# Swaps in an antibody Fv against NADPH-dependent 7-cyano-7-deazaguanine reductase

The target was NADPH-dependent 7-cyano-7-deazaguanine reductase from Sulfurovum sp.

Target sequence (residues unprefixed): MKYGEKEIQEFDINAEENFWPNEHEKNYTINIELPEFMCLCPRSGYPDFAIMKLSYVPDKKVIELKALKLYINSFMYRHISHENSANEIFDALYSQLEPKSMKLIADFNPRGNVHTVIEIDSETF

Starting Fv (heavy chain H: and light chain L:, each numbered sequentially): VH: QVQLVQSGAEVKKPGASVKVSCKAFGYPFTYHKIHWVRQAPGQGLEWVGWILPLNGKTNYAQKFQGRVTMTRDTSISTAYMELSRLRSDDTAVYYCAREDNIDRKFDIWGQGTMVTVSS VL: DIQMTQSPSSVSASVGDRVTIACRASESVRNYLNWYQQRPGKAPQLLIYAADNLQSGVPSRFSGSGSGTDFTLTINSLQPEDFATYYCQQNRYDPTTFGGGTKLEIK

Modelled complex:
């Protein structure tokens, strides 16, 4: 964040308390929708809003939902592009969760005749 | 096609350091842990640690904590293991191995690097 | 740390025999158990993952079974190229740990 603006405390997604053990051997999909994502356009400074849809098949860990919400909210007032925010979120969650598979859809609100949807899927790697 | 290629054999004196490289081919290097496993002559497999190239996070076996450093250079898809303050009982073949994300298996191994520590 | 105990430490068998190797974990590793073959002078190669899944390219004479703490690798109809050392590995918990190995000698 930011100087000249309210200083935002950086949230550490990497802390161990942000995760719980997965106690189940069967494969199952966790689907989470976070409809209140916001960041700032790096060129104009205007807000960009998105619905973030996270789907993953857990291996050893499951993310704690309050921690996920705080992490996503840490992007509020951060100057970052649609593509960079989606990729940064994906990489941070993927490295910490170590899931069997994960997909992130960042569905940005339309702006000026353009509707951007970013899809990142570990199964296409 | 998918492979790990390691640097050549090394002969070192006690107290020196060695740095072994492991170059990855044919897969998305940054998203798979690289493990280091060593094998002393006539002995079994001993885990040294891992690195995740995506963010450089490491985890070292307690036995090597303070003597091993694992790094990577994502621009050339290469992982490194440096072991310092070498002793004669560090003489071993050092392997790198990729951990598969889905099944947590070491499905690709490097050819091994012989490190000999002798006076 | 999870202790992995393999037995026997060595076994002699003839071509065509059925060989069974056991691996015991000091606590449950569920199905996070892998088997590797190491031929003399070569790197280990994955045979079985998740206790009972055959890695691609591995002959069907190899099979794995078990869950929790007790696991078995079976080689049906032993071939000359199966002369090697076999290792089990648990990967449920850090640090990942290997069994002490089982050396299979032909004849």
């Amino acid at each position: 964040m930011k100087y000249g603006e309210k200083e935002i405390q950086e949230f550490d997604i990497n802390a161990e308390e942000n995760f719980w053990p997965n106690e189940h051997e069967k494969n199952y999909t966790i689907n989470i929708e976070l409809p209140e994502f916001m960041c700032l356009c790096p060129r104009s400074g205007y807000p960009d809003f998105a619905i973030m849809k996270l789907s993953y098949v857990p291996d050893k860990k499951v993310i704690e939902l309050k921690a996920l919400k705080l992490y996503i909210n840490s992007f509020m007032y951060r100057h970052i592009s649609h593509e960079n925010s989606a990729n940064e979120i994906f990489d941070a969650l993927y490295s910490q969760l170590e899931p069997k598979s994960m997909k992130l859809i960042a569905d940005f609100n339309p702006r000026g005749n353009v509707h951007t949807v970013i899809e990142i899927d570990s199964e296409t790697f | 096609q998918v492979q790990l290629v390691q640097s050549g054999a090394e002969v070192k004196k006690p107290g020196a350091s060695v740095k072994v490289s492991c170059k990855a081919f044919g897969y998305p290097f940054t998203y798979h842990k690289i493990h280091w496993v060593r094998q002393a002559p006539g002995q079994g497999l001993e885990w040294v640690g891992w690195i995740l190239p995506l963010n450089g996070k490491t985890n070292y076996a307690q036995k090597f904590q303070g003597r091993v450093t694992m790094t990577r250079d994502t621009s050339i898809s290469t992982a490194y293991m440096e072991l310092s303050r070498l002793r004669s009982d560090d003489t071993a073949v050092y392997y790198c191995a990729r951990e598969d994300n889905i099944d947590r298996k070491f499905d690709i191994w490097g050819q091994g690097t012989m490190v000999t520590v002798s006076s | 740390d999870i202790q992995m105990t393999q037995s026997p430490s060595s076994v002699s068998a003839s071509v065509g025999d059925r060989v069974t190797i056991a691996c015991r974990a000091s606590e449950s590793v569920r199905n996070y158990l892998n088997w590797y073959q190491q031929r003399p002078g070569k790197a280990p190669q994955l045979l079985i993952y998740a206790a009972d899944n055959l890695q691609s390219g591995v002959p069907s004479r190899f099979s794995g079974s078990g869950s929790g703490t007790d696991f078995t690798l079976t080689i049906n109809s032993l071939q000359p190229e199966d002369f090697a050392t076999y290792y089990c590995q648990q990967n449920r918990y850090d640090p990942t740990t290997f069994g002490g190995g089982t050396k299979l000698e032909i004849k």

All structures and outcomes here were computed rather than measured, with each effect judged by comparing predicted interfaces.

## Design 1: H:T30->K, H:L52->F, H:L54->I

With H:T30->K in CDR-H1 and H:L52->F and H:L54->I in CDR-H2, predicted affinity rose over the start. H:K30 formed a salt bridge with D91, where threonine had made no lasting contact. H:L52 had rested on S95 alone, whereas the larger phenylalanine also covered Y94 and E98. H:I54 kept leucine's contact with D91 and added S95, while H:R104 lost its hold on E98.

Fuller coverage of the helix carrying D91, Y94 and S95 probably helped, though no single swap could be credited. This design became the baseline.

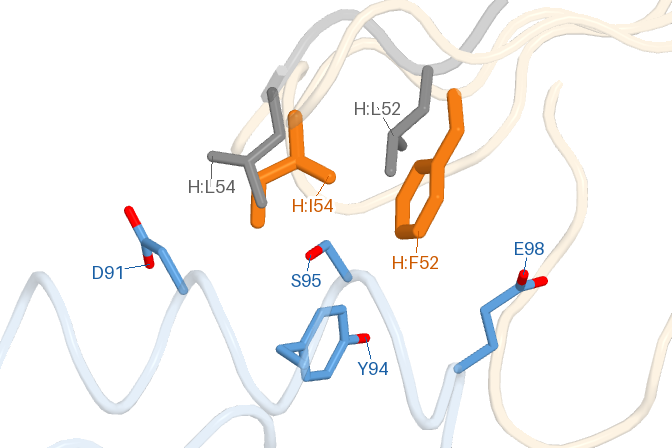
H:L54->I and H:L52->F beside D91, Y94, S95 and E98, with old side chains gray, new ones orange and target residues blue. Here and below, any dashes link polar atoms that lie close in one sampled model; the discussion ignores those that don't recur across predictions.

## Design 2: H:Y31->I

The CDR-H1 swap H:Y31->I left predicted affinity about level. Tyrosine had lain against F90, D91, Y94 and F125 and hydrogen-bonded to D91. Isoleucine kept Y94 and F125, reached S122 and made a backbone hydrogen bond to Y94. The H:K30 salt bridge disappeared, but H:I54 picked up F90 and Y94, so new contacts may have offset the losses. The baseline stayed.

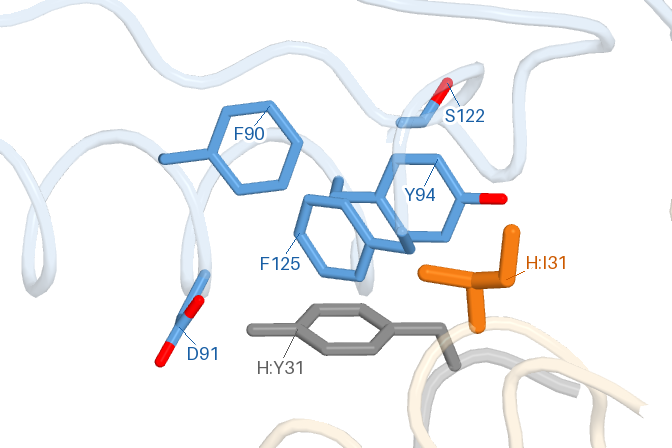
H:Y31->I among F90, D91, Y94, S122 and F125.

## Design 3: H:P28->Y, H:Y31->M, L:R92->A

Combining H:P28->Y and H:Y31->M in CDR-H1 with L:R92->A in CDR-L3 made predicted affinity fall sharply. H:Y28 lay against F125 as proline had, and L:92 only grazed K60 with either side chain. H:M31 retained Y94 and F125 but gave up F90 and D91, and H:F52 lost E98. Isoleucine had shed the same contacts at H:31 harmlessly, so the contacts did not fully explain the drop. The swaps were discarded.

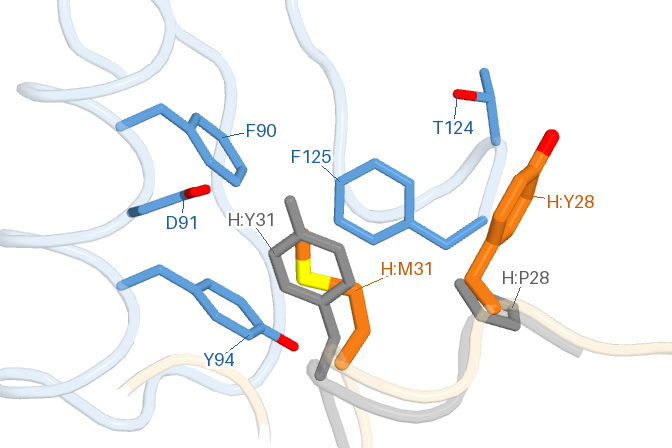
H:Y31->M and H:P28->Y with F90, D91, Y94, T124 and F125.

## Design 4: H:F52->L, H:N55->S, H:I102->R

After H:F52->L and H:N55->S in CDR-H2 and H:I102->R in CDR-H3, predicted affinity was essentially unchanged. The smaller CDR-H2 side chains withdrew from the helix: leucine kept only E98, and serine scarcely reached S95, which asparagine had leaned on. H:R102 paired with E123, where isoleucine had merely brushed K100. Elsewhere, L:D94 gained a salt bridge with K60 and H:K33 lost its own with E98. Gains and losses plausibly cancelled, and the baseline was kept.

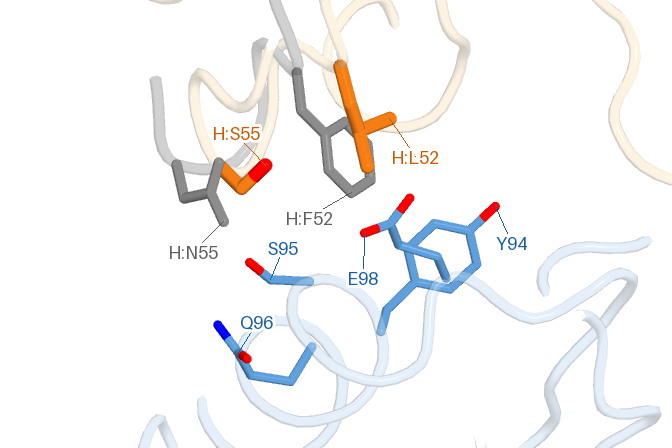
H:F52->L and H:N55->S near Y94, S95, Q96 and E98.

## Design 5: H:K30->H

H:K30->H in CDR-H1 made no appreciable difference to predicted affinity. Histidine, shorter and mostly uncharged, lost the salt bridge with D91 and found no stable partner. Either that bridge contributed little, or new contacts from H:R104 to E98 and L:R30 to E23 compensated. Lysine remained in the baseline.

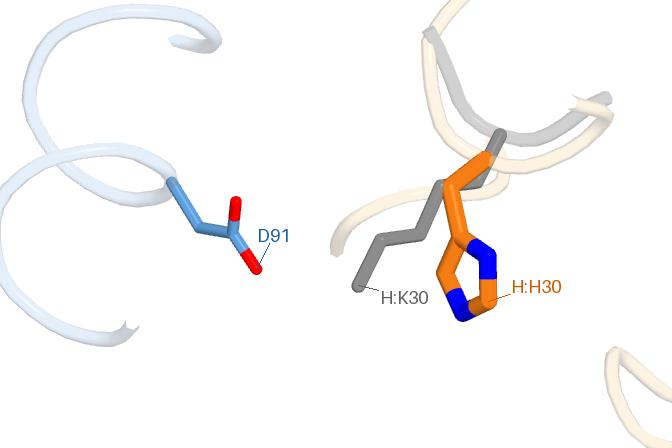
H:K30->H shown with D91.

## Design 6: H:N55->M, H:R104->W, L:R92->E

When H:N55->M in CDR-H2, H:R104->W in CDR-H3 and L:R92->E in CDR-L3 came together, predicted affinity fell steeply. The Fv could not be placed reliably, so its new contacts were unknown. Previously H:N55 had rested on S95, L:R92 had grazed K60 and H:R104 had formed a salt bridge with D59. Bulky, neutral tryptophan could not supply that charge pair, a possible cause that was never isolated. None of the swaps was kept.

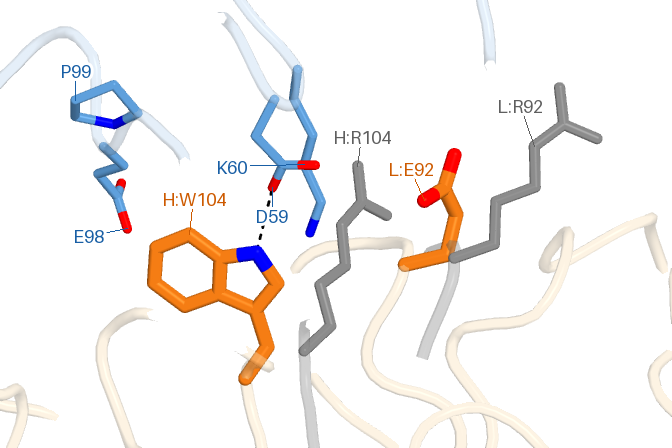
H:R104->W and L:R92->E with D59, K60, E98 and P99.

## Design 7: H:K30->R, H:K33->R, H:E99->L

With H:K30->R and H:K33->R in CDR-H1 plus H:E99->L in CDR-H3, predicted affinity fell. The arginines preserved the lysines' salt bridges to D91 and E98 respectively, and H:99 had no persistent target contact before or after. H:N101 moved its hydrogen bonding from Y94 to the backbone of E98 and P99. These contacts offered no clear explanation, and the baseline stood.

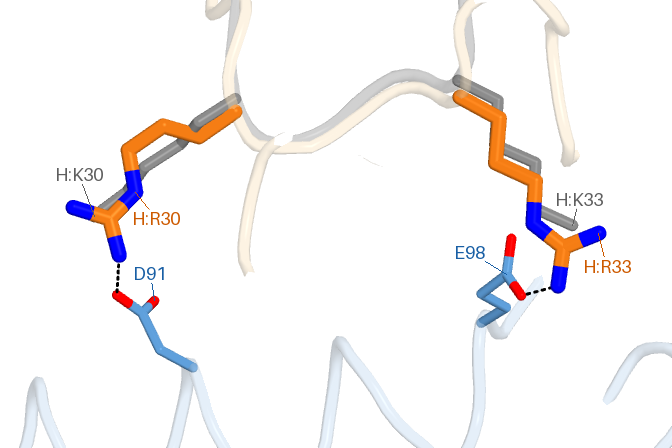
H:K33->R and H:K30->R beside D91 and E98.

## Design 8: H:N55->L, L:R30->D, L:D94->Q

Under H:N55->L in CDR-H2, L:R30->D in CDR-L1 and L:D94->Q in CDR-L3, predicted affinity held steady. H:L55 spread over D91, A92 and S95, where asparagine had met only S95. However, L:D30 replaced arginine's packing against E25 with a nearby like charge, and H:Y31 lost its hydrogen bond to D91. L:Q94 gave up a faint contact with K60. Extra packing may have balanced the polar costs, and the swaps were not adopted.

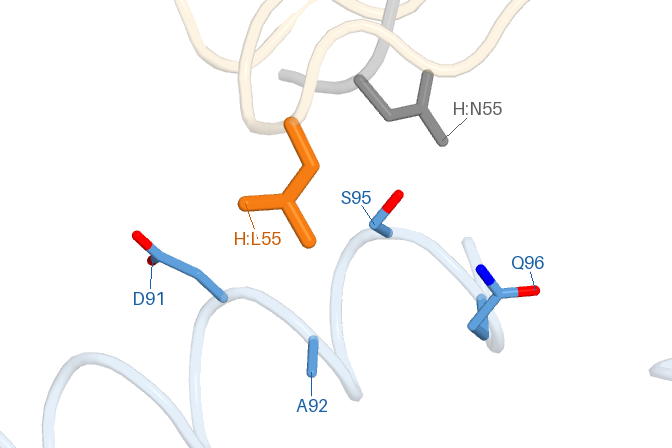
H:N55->L alongside D91, A92, S95 and Q96.

## Design 9: H:K30->N, H:Y31->V, H:I54->N

H:K30->N and H:Y31->V in CDR-H1, joined by H:I54->N in CDR-H2, brought a large fall in predicted affinity. No trustworthy pose emerged. All three original residues had contacted D91, through a salt bridge, a hydrogen bond or packing. Single swaps at H:30 and H:31 had been tolerated, so removing charge, an aromatic ring and a nonpolar neighbour at once perhaps left nothing to compensate. The baseline was retained.

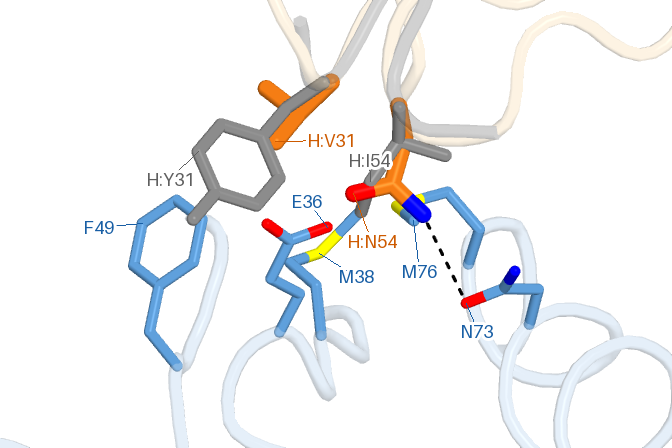
H:Y31->V and H:I54->N with E36, M38, F49, N73 and M76, the old binder overlaid on the new pose.

## Design 10: H:Y31->I, H:I54->Y, L:Y32->L

Here H:Y31->I returned with H:I54->Y in CDR-H2 and L:Y32->L in CDR-L1, and predicted affinity fell far below the baseline. H:I31 held only Y94 and F125. H:Y54 hydrogen-bonded to D91 and traded S95 for Y94, while L:L32 lost tyrosine's light contacts with D59 and K100. Links from H:K30 to D91, H:F52 to E98 and H:N101 to Y94 also vanished. Because H:Y31->I alone had been neutral, the other swaps or the combination were likelier causes. The design was set aside.

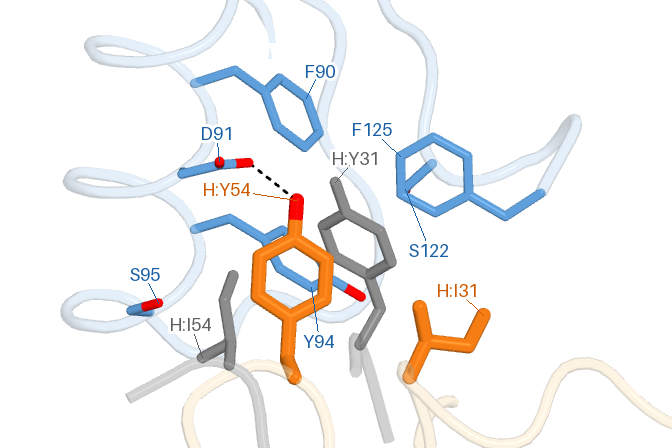
H:Y31->I and H:I54->Y among F90, D91, Y94, S95, S122 and F125.

## Design 11: H:Y31->L, H:N101->M, L:R30->K

Following H:Y31->L in CDR-H1, H:N101->M in CDR-H3 and L:R30->K in CDR-L1, predicted affinity fell heavily. The pose was too uncertain to read. In the baseline, H:Y31 and H:N101 had hydrogen-bonded to D91 and Y94 respectively, and L:R30 had lain against E25. Making both hydrogen-bonding side chains nonpolar may have loosened the hold on the helix, but the effects could not be separated. Nothing was carried forward.

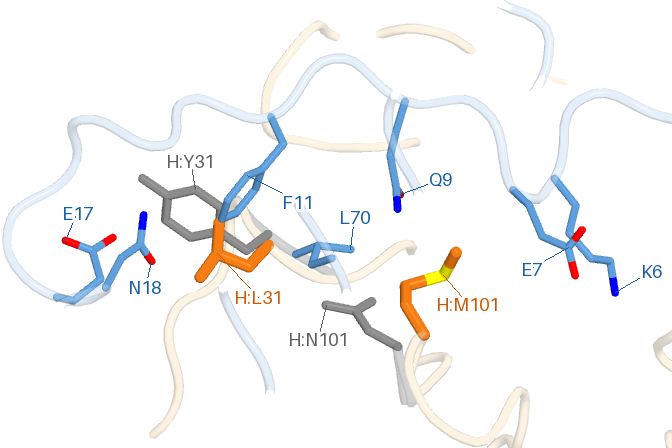
H:Y31->L and H:N101->M with K6, E7, Q9, F11, E17, N18 and L70, the old binder overlaid on the new pose.

## Design 12: H:I102->R

With H:I102->R alone in CDR-H3, predicted affinity rose. Isoleucine had only skimmed K100, whereas the long, positive arginine formed a salt bridge with E123. H:N101 also switched from Y94 to the backbone of E98 and P99. A charged residue apparently suited this spot between K100 and E123 better than a nonpolar one, a benefit the accompanying swaps may have masked in design 4. This became the new baseline.

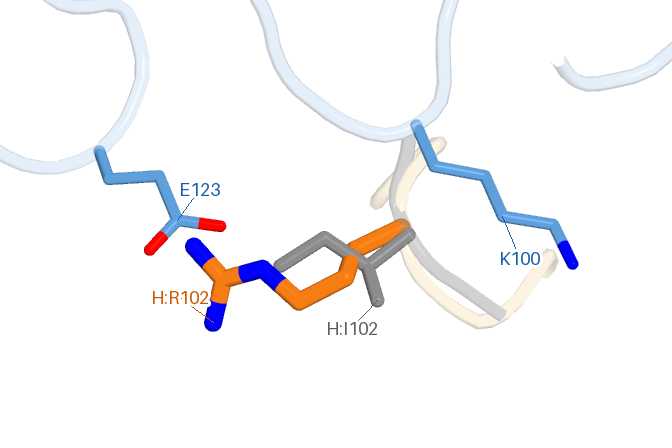
H:I102->R with K100 and E123.

## Design 13: H:E99->L, H:D100->R, H:F106->L

The CDR-H3 swaps H:E99->L, H:D100->R and H:F106->L produced a rise in predicted affinity. None of the old residues had held a stable target contact, and among the new ones only H:R100 brushed F125, so contacts did not explain the gain. Removing two negative charges near an acidic surface, or reshaping the loop, might have helped. H:E99->L had also been part of the fall in design 7 and could not be credited alone. All three swaps entered the baseline.

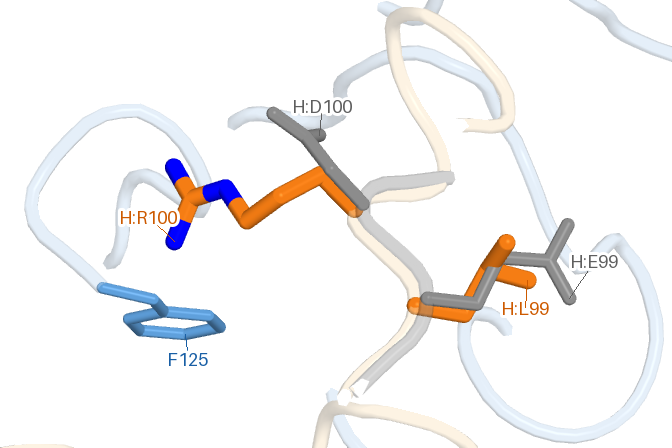
H:D100->R and H:E99->L shown with F125.

## Design 14: H:R102->D

Reversing a CDR-H3 charge with H:R102->D left predicted affinity much the same. The salt bridge to E123 gave way to a hydrogen bond between the backbones of H:D102 and K100. H:H32 also gained contact with F125, and H:N55 bonded to the S95 backbone. The bridge thus seemed replaceable in this setting, though arginine stayed in the baseline.

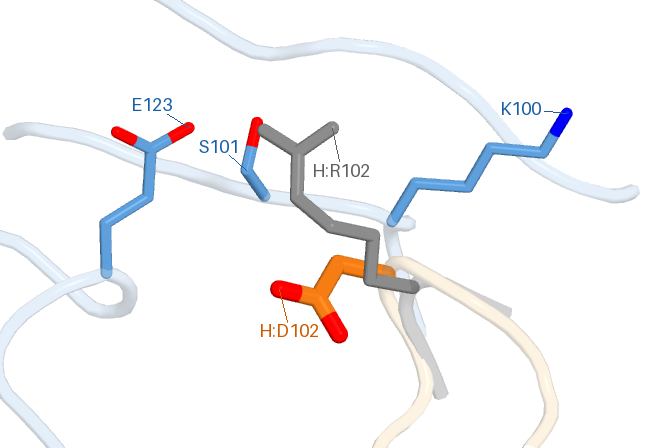
H:R102->D near K100, S101 and E123.

## Design 15: H:K33->R, L:R30->S, L:N91->M

With H:K33->R in CDR-H1, L:R30->S in CDR-L1 and L:N91->M in CDR-L3, predicted affinity hardly moved. H:R33 maintained the salt bridge to E98, and L:91 made no lasting contact either way. L:R30 had engaged E25 through packing, a salt bridge and a bond to its backbone, whereas serine offered just a hydrogen bond. New bonds from H:N55 to S95 and H:N101 to D59 may have made up the difference. The baseline was unchanged.

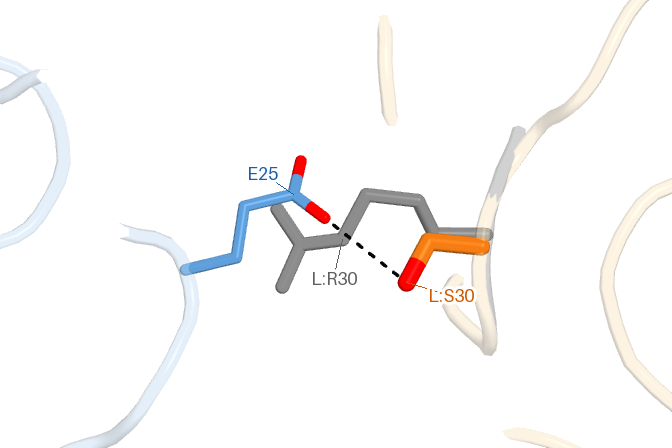
L:R30->S beside E25.

## The final design

Design 13 was the best overall, carrying H:T30->K, H:L52->F, H:L54->I, H:E99->L, H:D100->R, H:I102->R and H:F106->L. Its predicted affinity was far above that of the start, and its interface was modelled with confidence.

Final sequence: VH: QVQLVQSGAEVKKPGASVKVSCKAFGYPFKYHKIHWVRQAPGQGLEWVGWIFPINGKTNYAQKFQGRVTMTRDTSISTAYMELSRLRSDDTAVYYCARLRNRDRKLDIWGQGTMVTVSS VL: DIQMTQSPSSVSASVGDRVTIACRASESVRNYLNWYQQRPGKAPQLLIYAADNLQSGVPSRFSGSGSGTDFTLTINSLQPEDFATYYCQQNRYDPTTFGGGTKLEIK

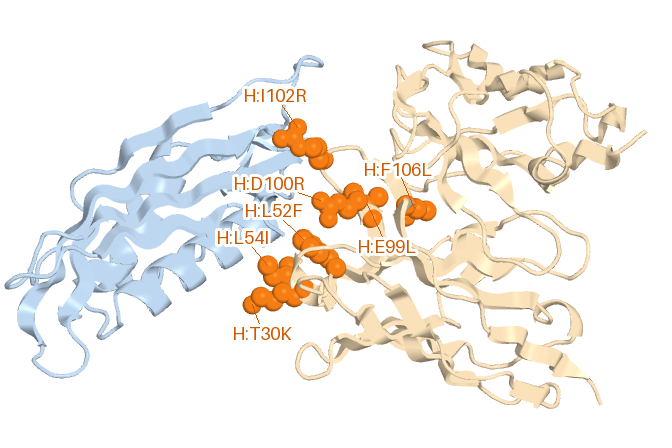
The whole final complex, with the target pale blue, the binder pale orange and side chains that differ from the start as orange spheres.

## What this target wanted from a binder

The predictions favored aromatic and nonpolar packing across the helix from F90 to S95 and onto F125, supplied by H:Y31, H:F52, H:I54 and H:P28. Around that patch they favored positive side chains facing acidic ones: H:K30 with D91, H:K33 with E98, H:R102 with E123, H:R104 with D59 and L:R30 with E25. The bridges at H:30, H:102 and L:30 appeared replaceable when other contacts formed. In CDR-H3, the preferred design kept polar H:N101 for hydrogen bonds to the target backbone and carried H:L99, H:R100 and H:L106 as a set.

The predictions argued against changing H:Y31 together with other interface residues, and against combinations that put asparagine or tyrosine at H:54, methionine at H:101 or tryptophan at H:104. Every large fall in predicted affinity came from several swaps at once, so these cautions applied to the combinations rather than to any one residue.